# Fitting an antibody Fv to archaeal peptidyl-tRNA hydrolase

This site on archaeal peptidyl-tRNA hydrolase mixes acidic and basic side chains with aromatic rings and exposed backbone. A binder must cover the nonpolar surfaces while finding partners for the polar groups it takes out of water. All structures and binding changes here come from computation, and none is measured in the lab.

Target sequence: MNSADDEIKFVVVVRKDLGMGVGKIAGQVGHACSTVVWENPDRVANWFKYGNQKKAILKVQSESELIEIIKKAQAYGIITTIIRDAGKTQIEPNTMTCCGFGPDYSTKLDRLTGHLKLL

Starting Fv: VH: DVQLVESGGGLVQPGGSRKLSCAASGFTSNNGYMHWVRQAPEKGLEWVAYITTEQGNTYYADTVKGRFTISRDNPKNTLFLQMTSLRSEDTAMYYCARDGPAGDSGLSVILVWGAGTTVTVSS VL: DIQLTQSPASLAVSLGQRVTISCRASESVESFGVNLLQWYQQKPGQPPKLLIYAASNLESGVPARFSGSGSGTDFSLNIHPVEEDDIAMYFCQQILRAPLTFGGGTKLEIK

Structure prediction before any mutation:
């Protein structure tokens, strides 16, 4: 929706540089979604009721790129949900794999993440 | 040093059309969140439209929805506002504006403004 | 849409006085402790210039005699002491959600 009402969505930004398989990515994204719902019941109510649980899944190519976006989210008052791997991969334990942003208004999230490409 | 230069203003009759251009220069980022903001003579600022570059999302003020279209030519670093069905209340100075970082914060706000181009809608 | 109502619409003060300009939003512009409201200055014949971001933070190069305060729906821009260079229109703007509305403006003159 490019020109209508400002919709609520949830953005998950995935570290593509980690080389995770599609199933691992899906699991990490699922973890972000379940975590935001569990930790923020009042906030996600509007996302469920009015936003149809709209999601956008984006990618970055480094941890530093993701951390920079997380820091910028604080300036907008956007909630972040950091997901770390439990360490059962060839990647180091507690590696940040993705981060959820919001749920929040799309124009707000676009100002933060609109320069990123879809996964 | 970022510069924005608007063009395409002028006199137009009611019901007519006009396309404004904004040439952007001096920045190395393709982040290009850009806006049109207008100001009627001796009046306040009215936000008109906003476009993102990568995902192409557009947003419009209610006063212009269905009549105005914001668009961008990314290779040429040029922003456009296509105006149709023009009315006398569309008479204004039209500013091209670009987001930029406020202070040392991560917050992006309208920071860089052009000098504006005037559209006059009159019989 | 979020409407921003500024008051007063205009005022004239003596040099050195204090000016307070109000901006009231039709609904809260606060997002988890961050008030997404800016103040702009527009001098005659010039495009607007950012003064204050996120309600209370001074943009680089803006004199310390400008300050912003408020939260939620009620915000103020304060100028003390007023100098001749401050003759301008002042606008608030919210960026919580589209449309990214401006207040109606406040004209400051020196008596």
């Amino acid at each position: 929706m490019n020109s209508a009402d400002d919709e609520i969505k949830f953005v998950v930004v995935v570290r593509k540089d980690l080389g995770m398989g599609v199933g691992k990515i899906a699991g990490q994204v699922g973890h972000a979604c379940s975590t935001v719902v569990w930790e923020n019941p009042d906030r996600v109510a509007n996302w469920f009721k009015y936003g149809n649980q709209k999601k956008a899944i984006l990618k970055v190519q480094s941890e530093s790129e993701l951390i920079e976006i997380i820091k910028k989210a604080q300036a907008y008052g956007i909630i972040t949900t950091i997901i770390r791997d439990a360490g059962k991969t060839q990647i180091e334990p507690n590696t940040m794999t993705c981060c959820g942003f919001g749920p929040d208004y799309s124009t707000k999230l676009d100002r933060l993440t609109g320069h990123l490409k879809l996964l | 040093d970022v510069q924005l230069v608007e063009s395409g203003g002028g006199l137009v009759q009611p019901g007519g059309s006009r396309k404004l251009s904004c040439a952007a220069s001096g920045f190395t980022s393709n982040n290009g969140y850009m806006h049109w903001v207008r100001q009627a003579p001796e009046k306040g600022l009215e936000w008109v439209a906003y476009i993102t570059t990568e995902q192409g999302n557009t947003y419009y003020a209610d006063t212009v929805k269905g009549r105005f279209t914001i668009s961008r030519d990314n290779p040429k670093n040029t922003l456009f506002l296509q105006m149709t069905s023009l009315r006398s209340e569309d008479t204004a100075m039209y500013y091209c504006a670009r987001d930029g970082p406020a202070g040392d914060s991560g917050l992006s706000v309208i920071l860089v403004w052009g000098a504006g181009t005037t559209v006059t809608v009159s019989s | 849409d979020i409407q921003l109502t500024q008051s007063p619409a205009s005022l004239a003060v003596s040099l050195g006085q204090r000016v307070t300009i109000s901006c009231r939003a039709s609904e809260s512009v606060e997002s988890f402790g961050v008030n997404l409201l800016q103040w702009y200055q527009q001098k005659p014949g010039q495009p607007p210039k950012l003064l204050i971001y996120a309600a209370s933070n001074l943009e680089s190069g803006v004199p310390a005699r400008f300050s912003g305060s408020g939260s939620g729906t009620d915000f103020s821009l304060n100028i003390h002491p007023v100098e001749e260079d401050d003759i301008a229109m002042y606008f608030c703007q919210q960026i919580l959600r589209a449309p990214l509305t401006f207040g109606g403006g406040t004209k400051l003159e020196i008596k």

Binder residues are labelled HC (heavy chain) or LC (light chain), and unlabelled residues are the target's. Numbering is sequential along each chain. Each design is built on the parent, the best design so far.

## HC Thr52Arg

HC Thr52Arg renders the binder far less sticky toward the target in the prediction. The threonine, in CDR-H2, rests against Asp110, but with arginine the complex cannot be placed reliably. Although its charge seems to suit an aspartate, arginine may be too long for this space.

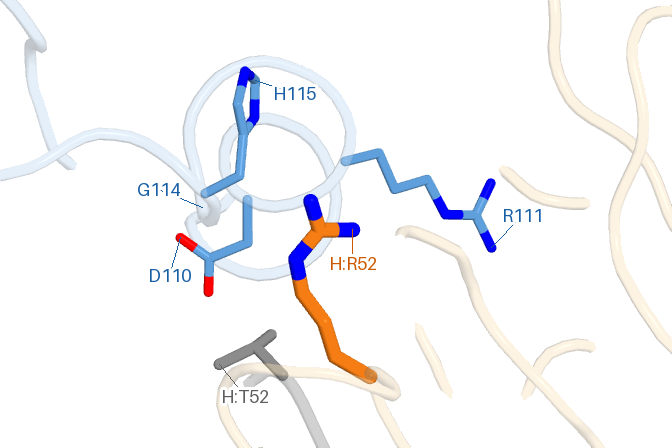
HC Thr52Arg, with the old side chain gray, the new one orange, and target Asp110, Arg111, Gly114 and His115 blue. These views use one predicted model apiece and draw its polar contacts as dashes; the text follows the consensus of the predictions, so the two can differ.

## LC Ser31Asp and LC Ile95Leu

Predicted binding after LC Ser31Asp and LC Ile95Leu is weaker. The CDR-L1 serine hydrogen-bonds to Lys108 and the Gly77 backbone. Aspartate forms salt bridges with Arg43 and Lys108, but loses Gly77 and sits near the like-charged Asp104, which may outweigh those gains. In CDR-L3, leucine touches Arg111 as isoleucine does. Neither swap's effect is isolated.

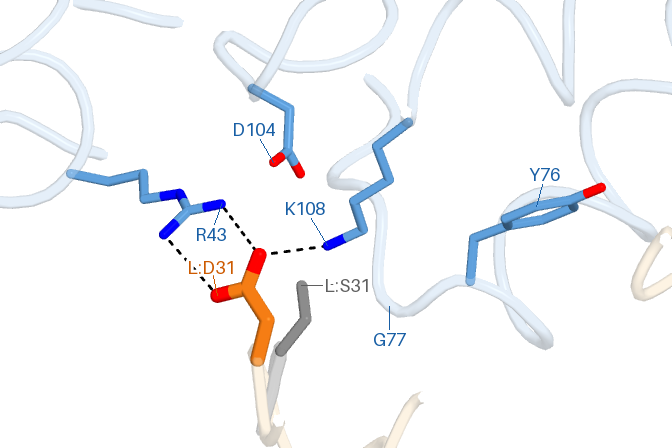
LC Ser31Asp with target Arg43, Gly77, Asp104 and Lys108.

## HC Glu54Asp

If HC Glu54Asp is tested, it is expected to fall far behind the parent. The CDR-H2 glutamate lies against His115, while the variant has no dependable binding geometry. The charge is unchanged, so glutamate's extra reach is probably what matters.

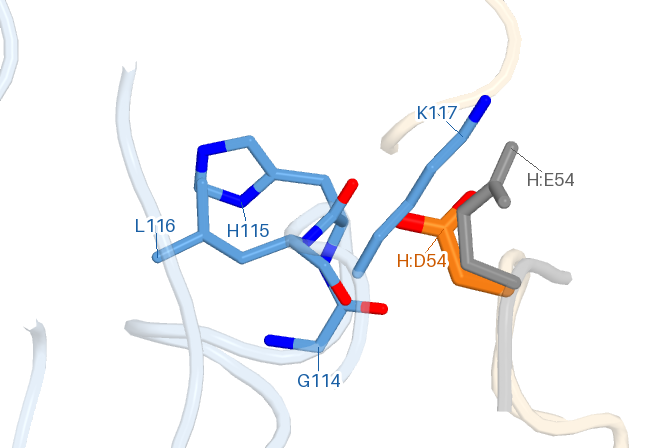
HC Glu54Asp laid onto the parent's pose, with target Gly114, His115, Leu116 and Lys117.

## HC Tyr59Val

HC Tyr59Val leaves the modelled binder about as sticky as before. The CDR-H2 tyrosine touches Thr107 and hydrogen-bonds to Asp110, whereas valine makes no lasting contact. The contacts do not explain why this loss is tolerated. The parent keeps its tyrosine.

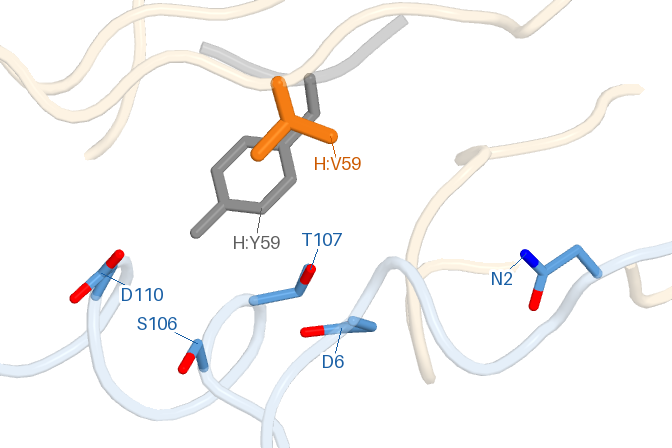
HC Tyr59Val with target Ser106, Thr107 and Asp110.

## HC Met34Ser and HC Ser108Pro

Computed binding after HC Met34Ser and HC Ser108Pro is stronger. In CDR-H3, HC Ser108 makes backbone hydrogen bonds to Tyr76 and Arg111. Proline instead sets its ring against both and reaches Leu112. Nearby, LC Ile95 gains contact with Tyr76, including a backbone hydrogen bond, while LC Val34 loses Ala75 and Tyr76.

Proline may stiffen the loop as well as add nonpolar surface. HC position 34 has no persistent target contact either way, but could contribute indirectly. Both swaps carry forward.

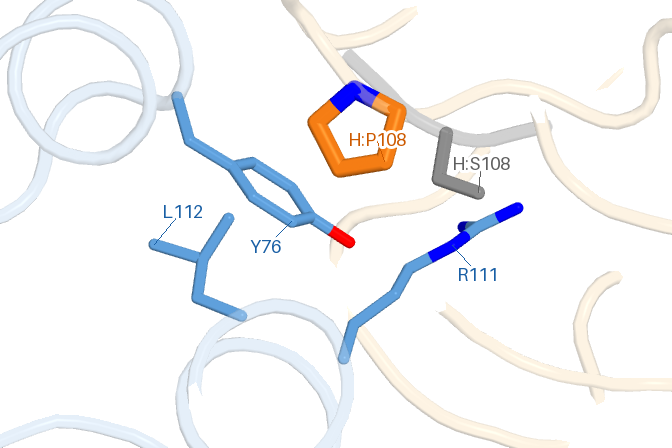
HC Ser108Pro with target Tyr76, Arg111 and Leu112.

## HC Tyr33Arg and LC Phe32Trp

A design with HC Tyr33Arg and LC Phe32Trp is predicted to come out far behind the parent. The CDR-H1 tyrosine covers Asp110 and Arg111, and the CDR-L1 phenylalanine sits against Arg43, Gly77 and Ile79. The variant yields no trustworthy complex. Repulsion from Arg111 or crowding by the larger tryptophan could be responsible.

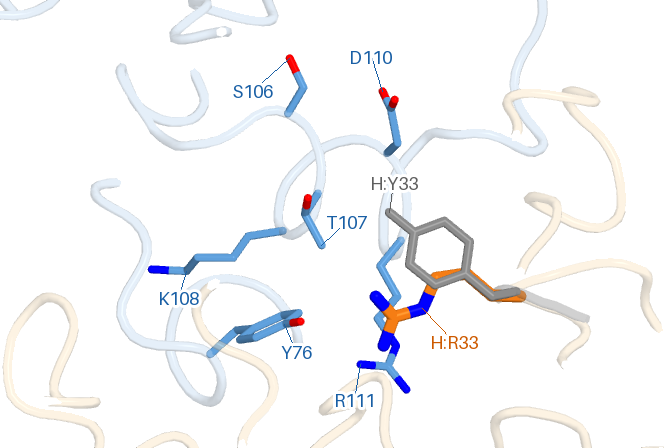
HC Tyr33Arg laid onto the parent's pose, with target Thr107, Lys108, Asp110 and Arg111.

## HC Leu107Phe and LC Ile95Asn

HC Leu107Phe and LC Ile95Asn together render the modelled binder less sticky. In CDR-H3, phenylalanine meets Ala75 and Tyr76 just as leucine does. Asparagine hydrogen-bonds to Arg111 but gives up isoleucine's packing and backbone bond with Tyr76. That may be the costly trade, although LC Val34 regains Tyr76 and the phenylalanine could also be at fault.

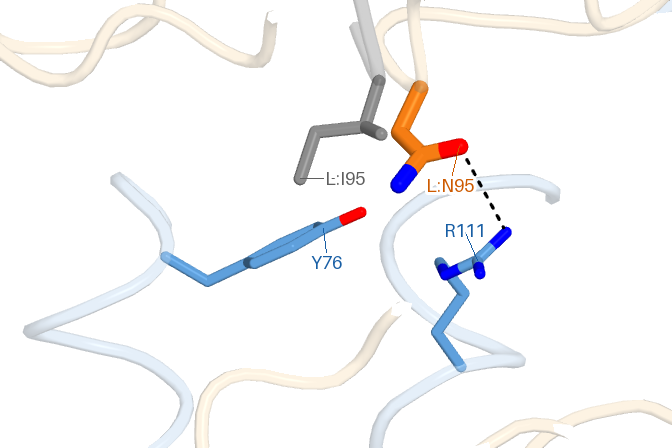
LC Ile95Asn with target Tyr76 and Arg111.

## HC Asp99Thr

Predicted binding after HC Asp99Thr is much weaker. This CDR-H3 aspartate forms a salt bridge with Arg111, and with threonine no clear binding mode emerges. Several binder residues surround Arg111, so it probably needs a countercharge that a neutral hydroxyl cannot supply.

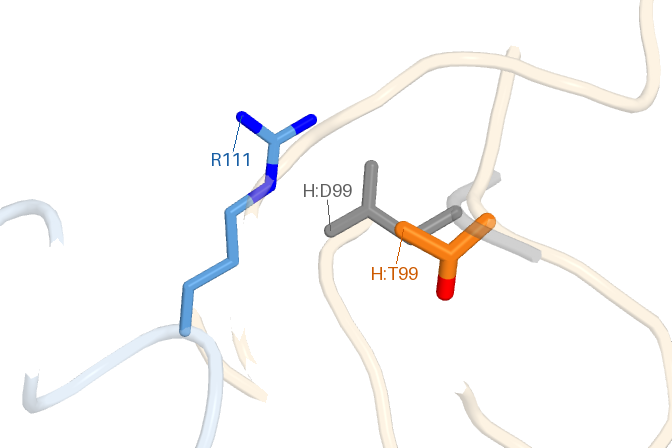
HC Asp99Thr laid onto the parent's pose, with target Arg111.

## HC Tyr33Val

If HC Tyr33Val is tested, it is expected to come out ahead of the parent. Valine keeps the Arg111 contact and releases Asp110, against which HC Tyr50 now settles. LC Ile95 also reaches Arg111, though HC Pro108 loses Leu112 and HC Gln55 loses its backbone bond to Gly114. A compact, uncharged side chain may let neighbouring residues close around this helix. The swap joins the parent.

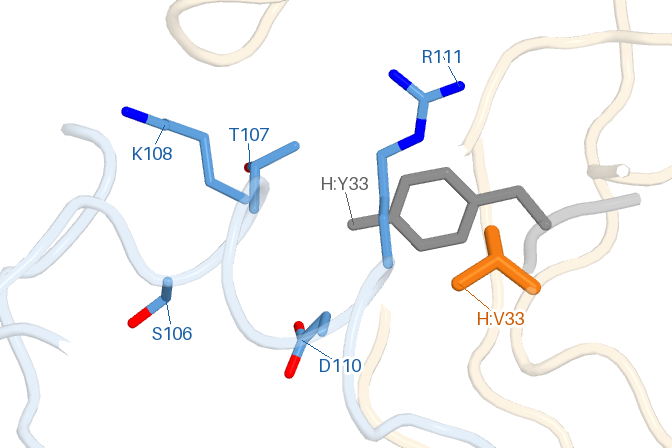
HC Tyr33Val with target Thr107, Asp110 and Arg111.

## HC Thr52Tyr and HC Ser105Tyr

HC Thr52Tyr and HC Ser105Tyr are predicted to make the binder far less sticky. HC Tyr52 keeps threonine's contact with Gly114 but loses Asp110. HC Tyr50 also leaves Asp110, and HC Glu54 loses its backbone bond to Gly114. HC position 105 only grazes Lys71, Lys72 and Ala75 with either side chain. Bulk at HC position 52 is the likelier cause, in keeping with the arginine result, but is not isolated here.

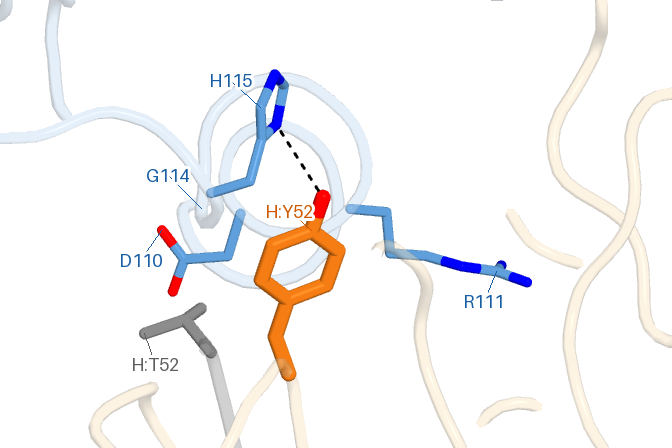
HC Thr52Tyr with target Asp110, Arg111, Gly114 and His115.

## LC Leu96Glu

Modelled binding after LC Leu96Glu is stronger. The CDR-L3 leucine leans on Tyr105, whereas glutamate forms a salt bridge with Lys108. The HC Pro108 contact with Leu112 and the HC Gln55 bond to Gly114 return, while LC Ile95 and LC Leu100 leave Arg111. Unlike LC Asp31, this acid pairs with Lys108 without a close approach to Asp104, which may explain the benefit. The swap is kept.

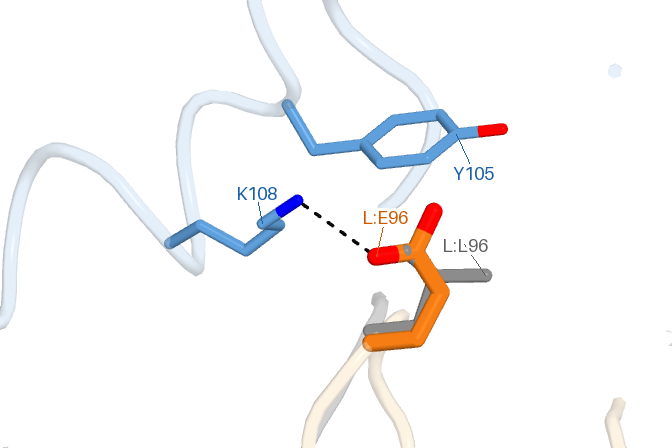
LC Leu96Glu with target Tyr105 and Lys108.

## LC Ser31Thr

LC Ser31Thr is expected to come out behind the parent. Threonine retains a hydroxyl but only brushes Tyr76, Gly77 and Lys108, without serine's hydrogen bonds. HC Tyr50 also loses Asp110. The added methyl may turn the hydroxyl away from its partners.

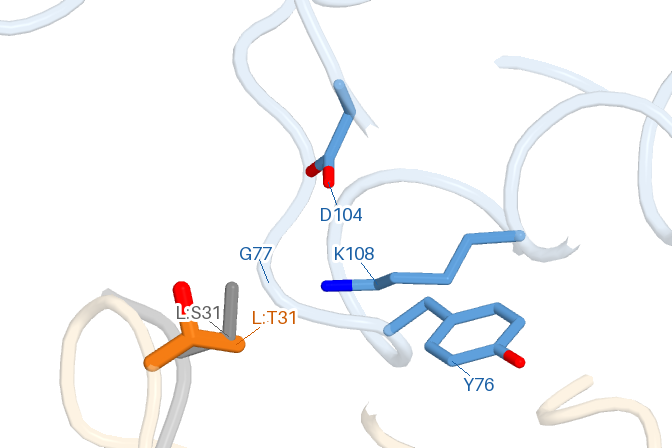
LC Ser31Thr with target Tyr76, Gly77, Asp104 and Lys108.

## HC Val33Leu and HC Asp104Gln

HC Val33Leu and HC Asp104Gln render the binder less sticky in the prediction. Leucine reaches Asp110 as well as Arg111, while HC Tyr50 trades its Arg111 contact and Thr107 hydrogen bond for a bond to Asp110. In CDR-H3, glutamine loses the backbone hydrogen bond to Lys71. Renewed crowding at HC position 33 is plausible, but either swap could contribute.

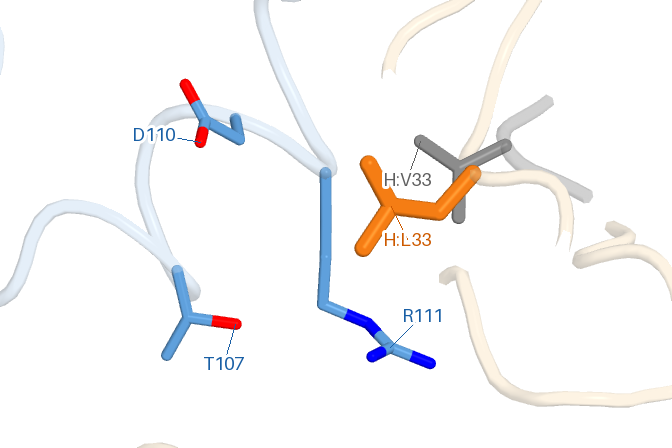
HC Val33Leu with target Thr107, Asp110 and Arg111.

## HC Asp104Leu

Computed binding after HC Asp104Leu is about the same. The hydrogen bond to Lys71 uses the binder's backbone and survives, suggesting that the side chain's charge matters little here. The parent keeps its aspartate.

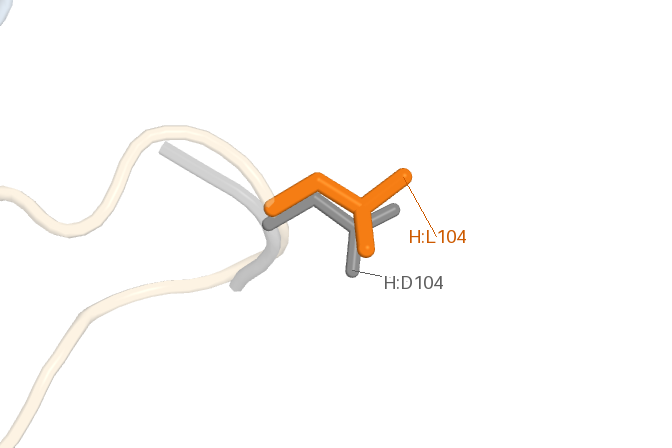
HC Asp104Leu, with no target residue close enough to be drawn.

## What this target wants from a binder

The best design carries HC Tyr33Val, HC Met34Ser, HC Ser108Pro and LC Leu96Glu. Its predicted binding is far better than that of the starting Fv, and its interface is modelled with confidence.

Final Fv: VH: DVQLVESGGGLVQPGGSRKLSCAASGFTSNNGVSHWVRQAPEKGLEWVAYITTEQGNTYYADTVKGRFTISRDNPKNTLFLQMTSLRSEDTAMYYCARDGPAGDSGLPVILVWGAGTTVTVSS VL: DIQLTQSPASLAVSLGQRVTISCRASESVESFGVNLLQWYQQKPGQPPKLLIYAASNLESGVPARFSGSGSGTDFSLNIHPVEEDDIAMYFCQQIERAPLTFGGGTKLEIK

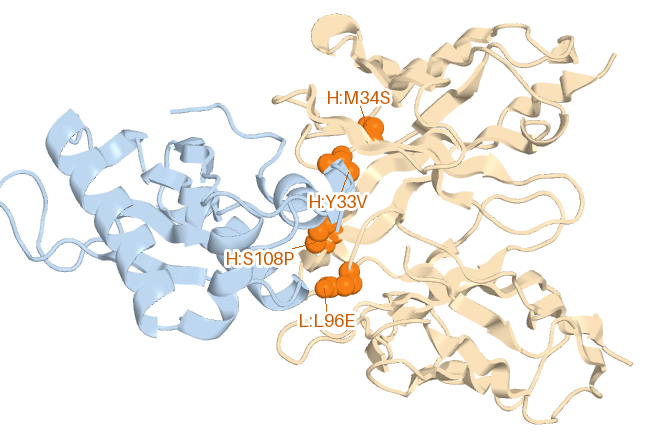
The final complex, with the target pale blue, the binder pale orange and side chains that differ from the start as orange spheres.

The predictions favor acids with the right placement and reach: HC Asp99 for Arg111, LC Glu96 for Lys108, and HC Glu54 alongside His115. They favor compact side chains where the fit seems tight: HC Val33 at Arg111, HC Thr52 at Asp110 and Gly114, and LC Ser31 bonding to Gly77 and Lys108.

Nonpolar HC Leu107, HC Pro108 and LC Ile95 surround Tyr76, with LC Phe32 on nearby Ile79, though these positions are varied only in paired swaps. HC positions 59 and 104 appear more tolerant.

The predictions argue against bulk at HC position 52, large or positive side chains at HC position 33, shortening HC Glu54, neutralizing HC Asp99, and disturbing the hydrogen bonds of LC Ser31.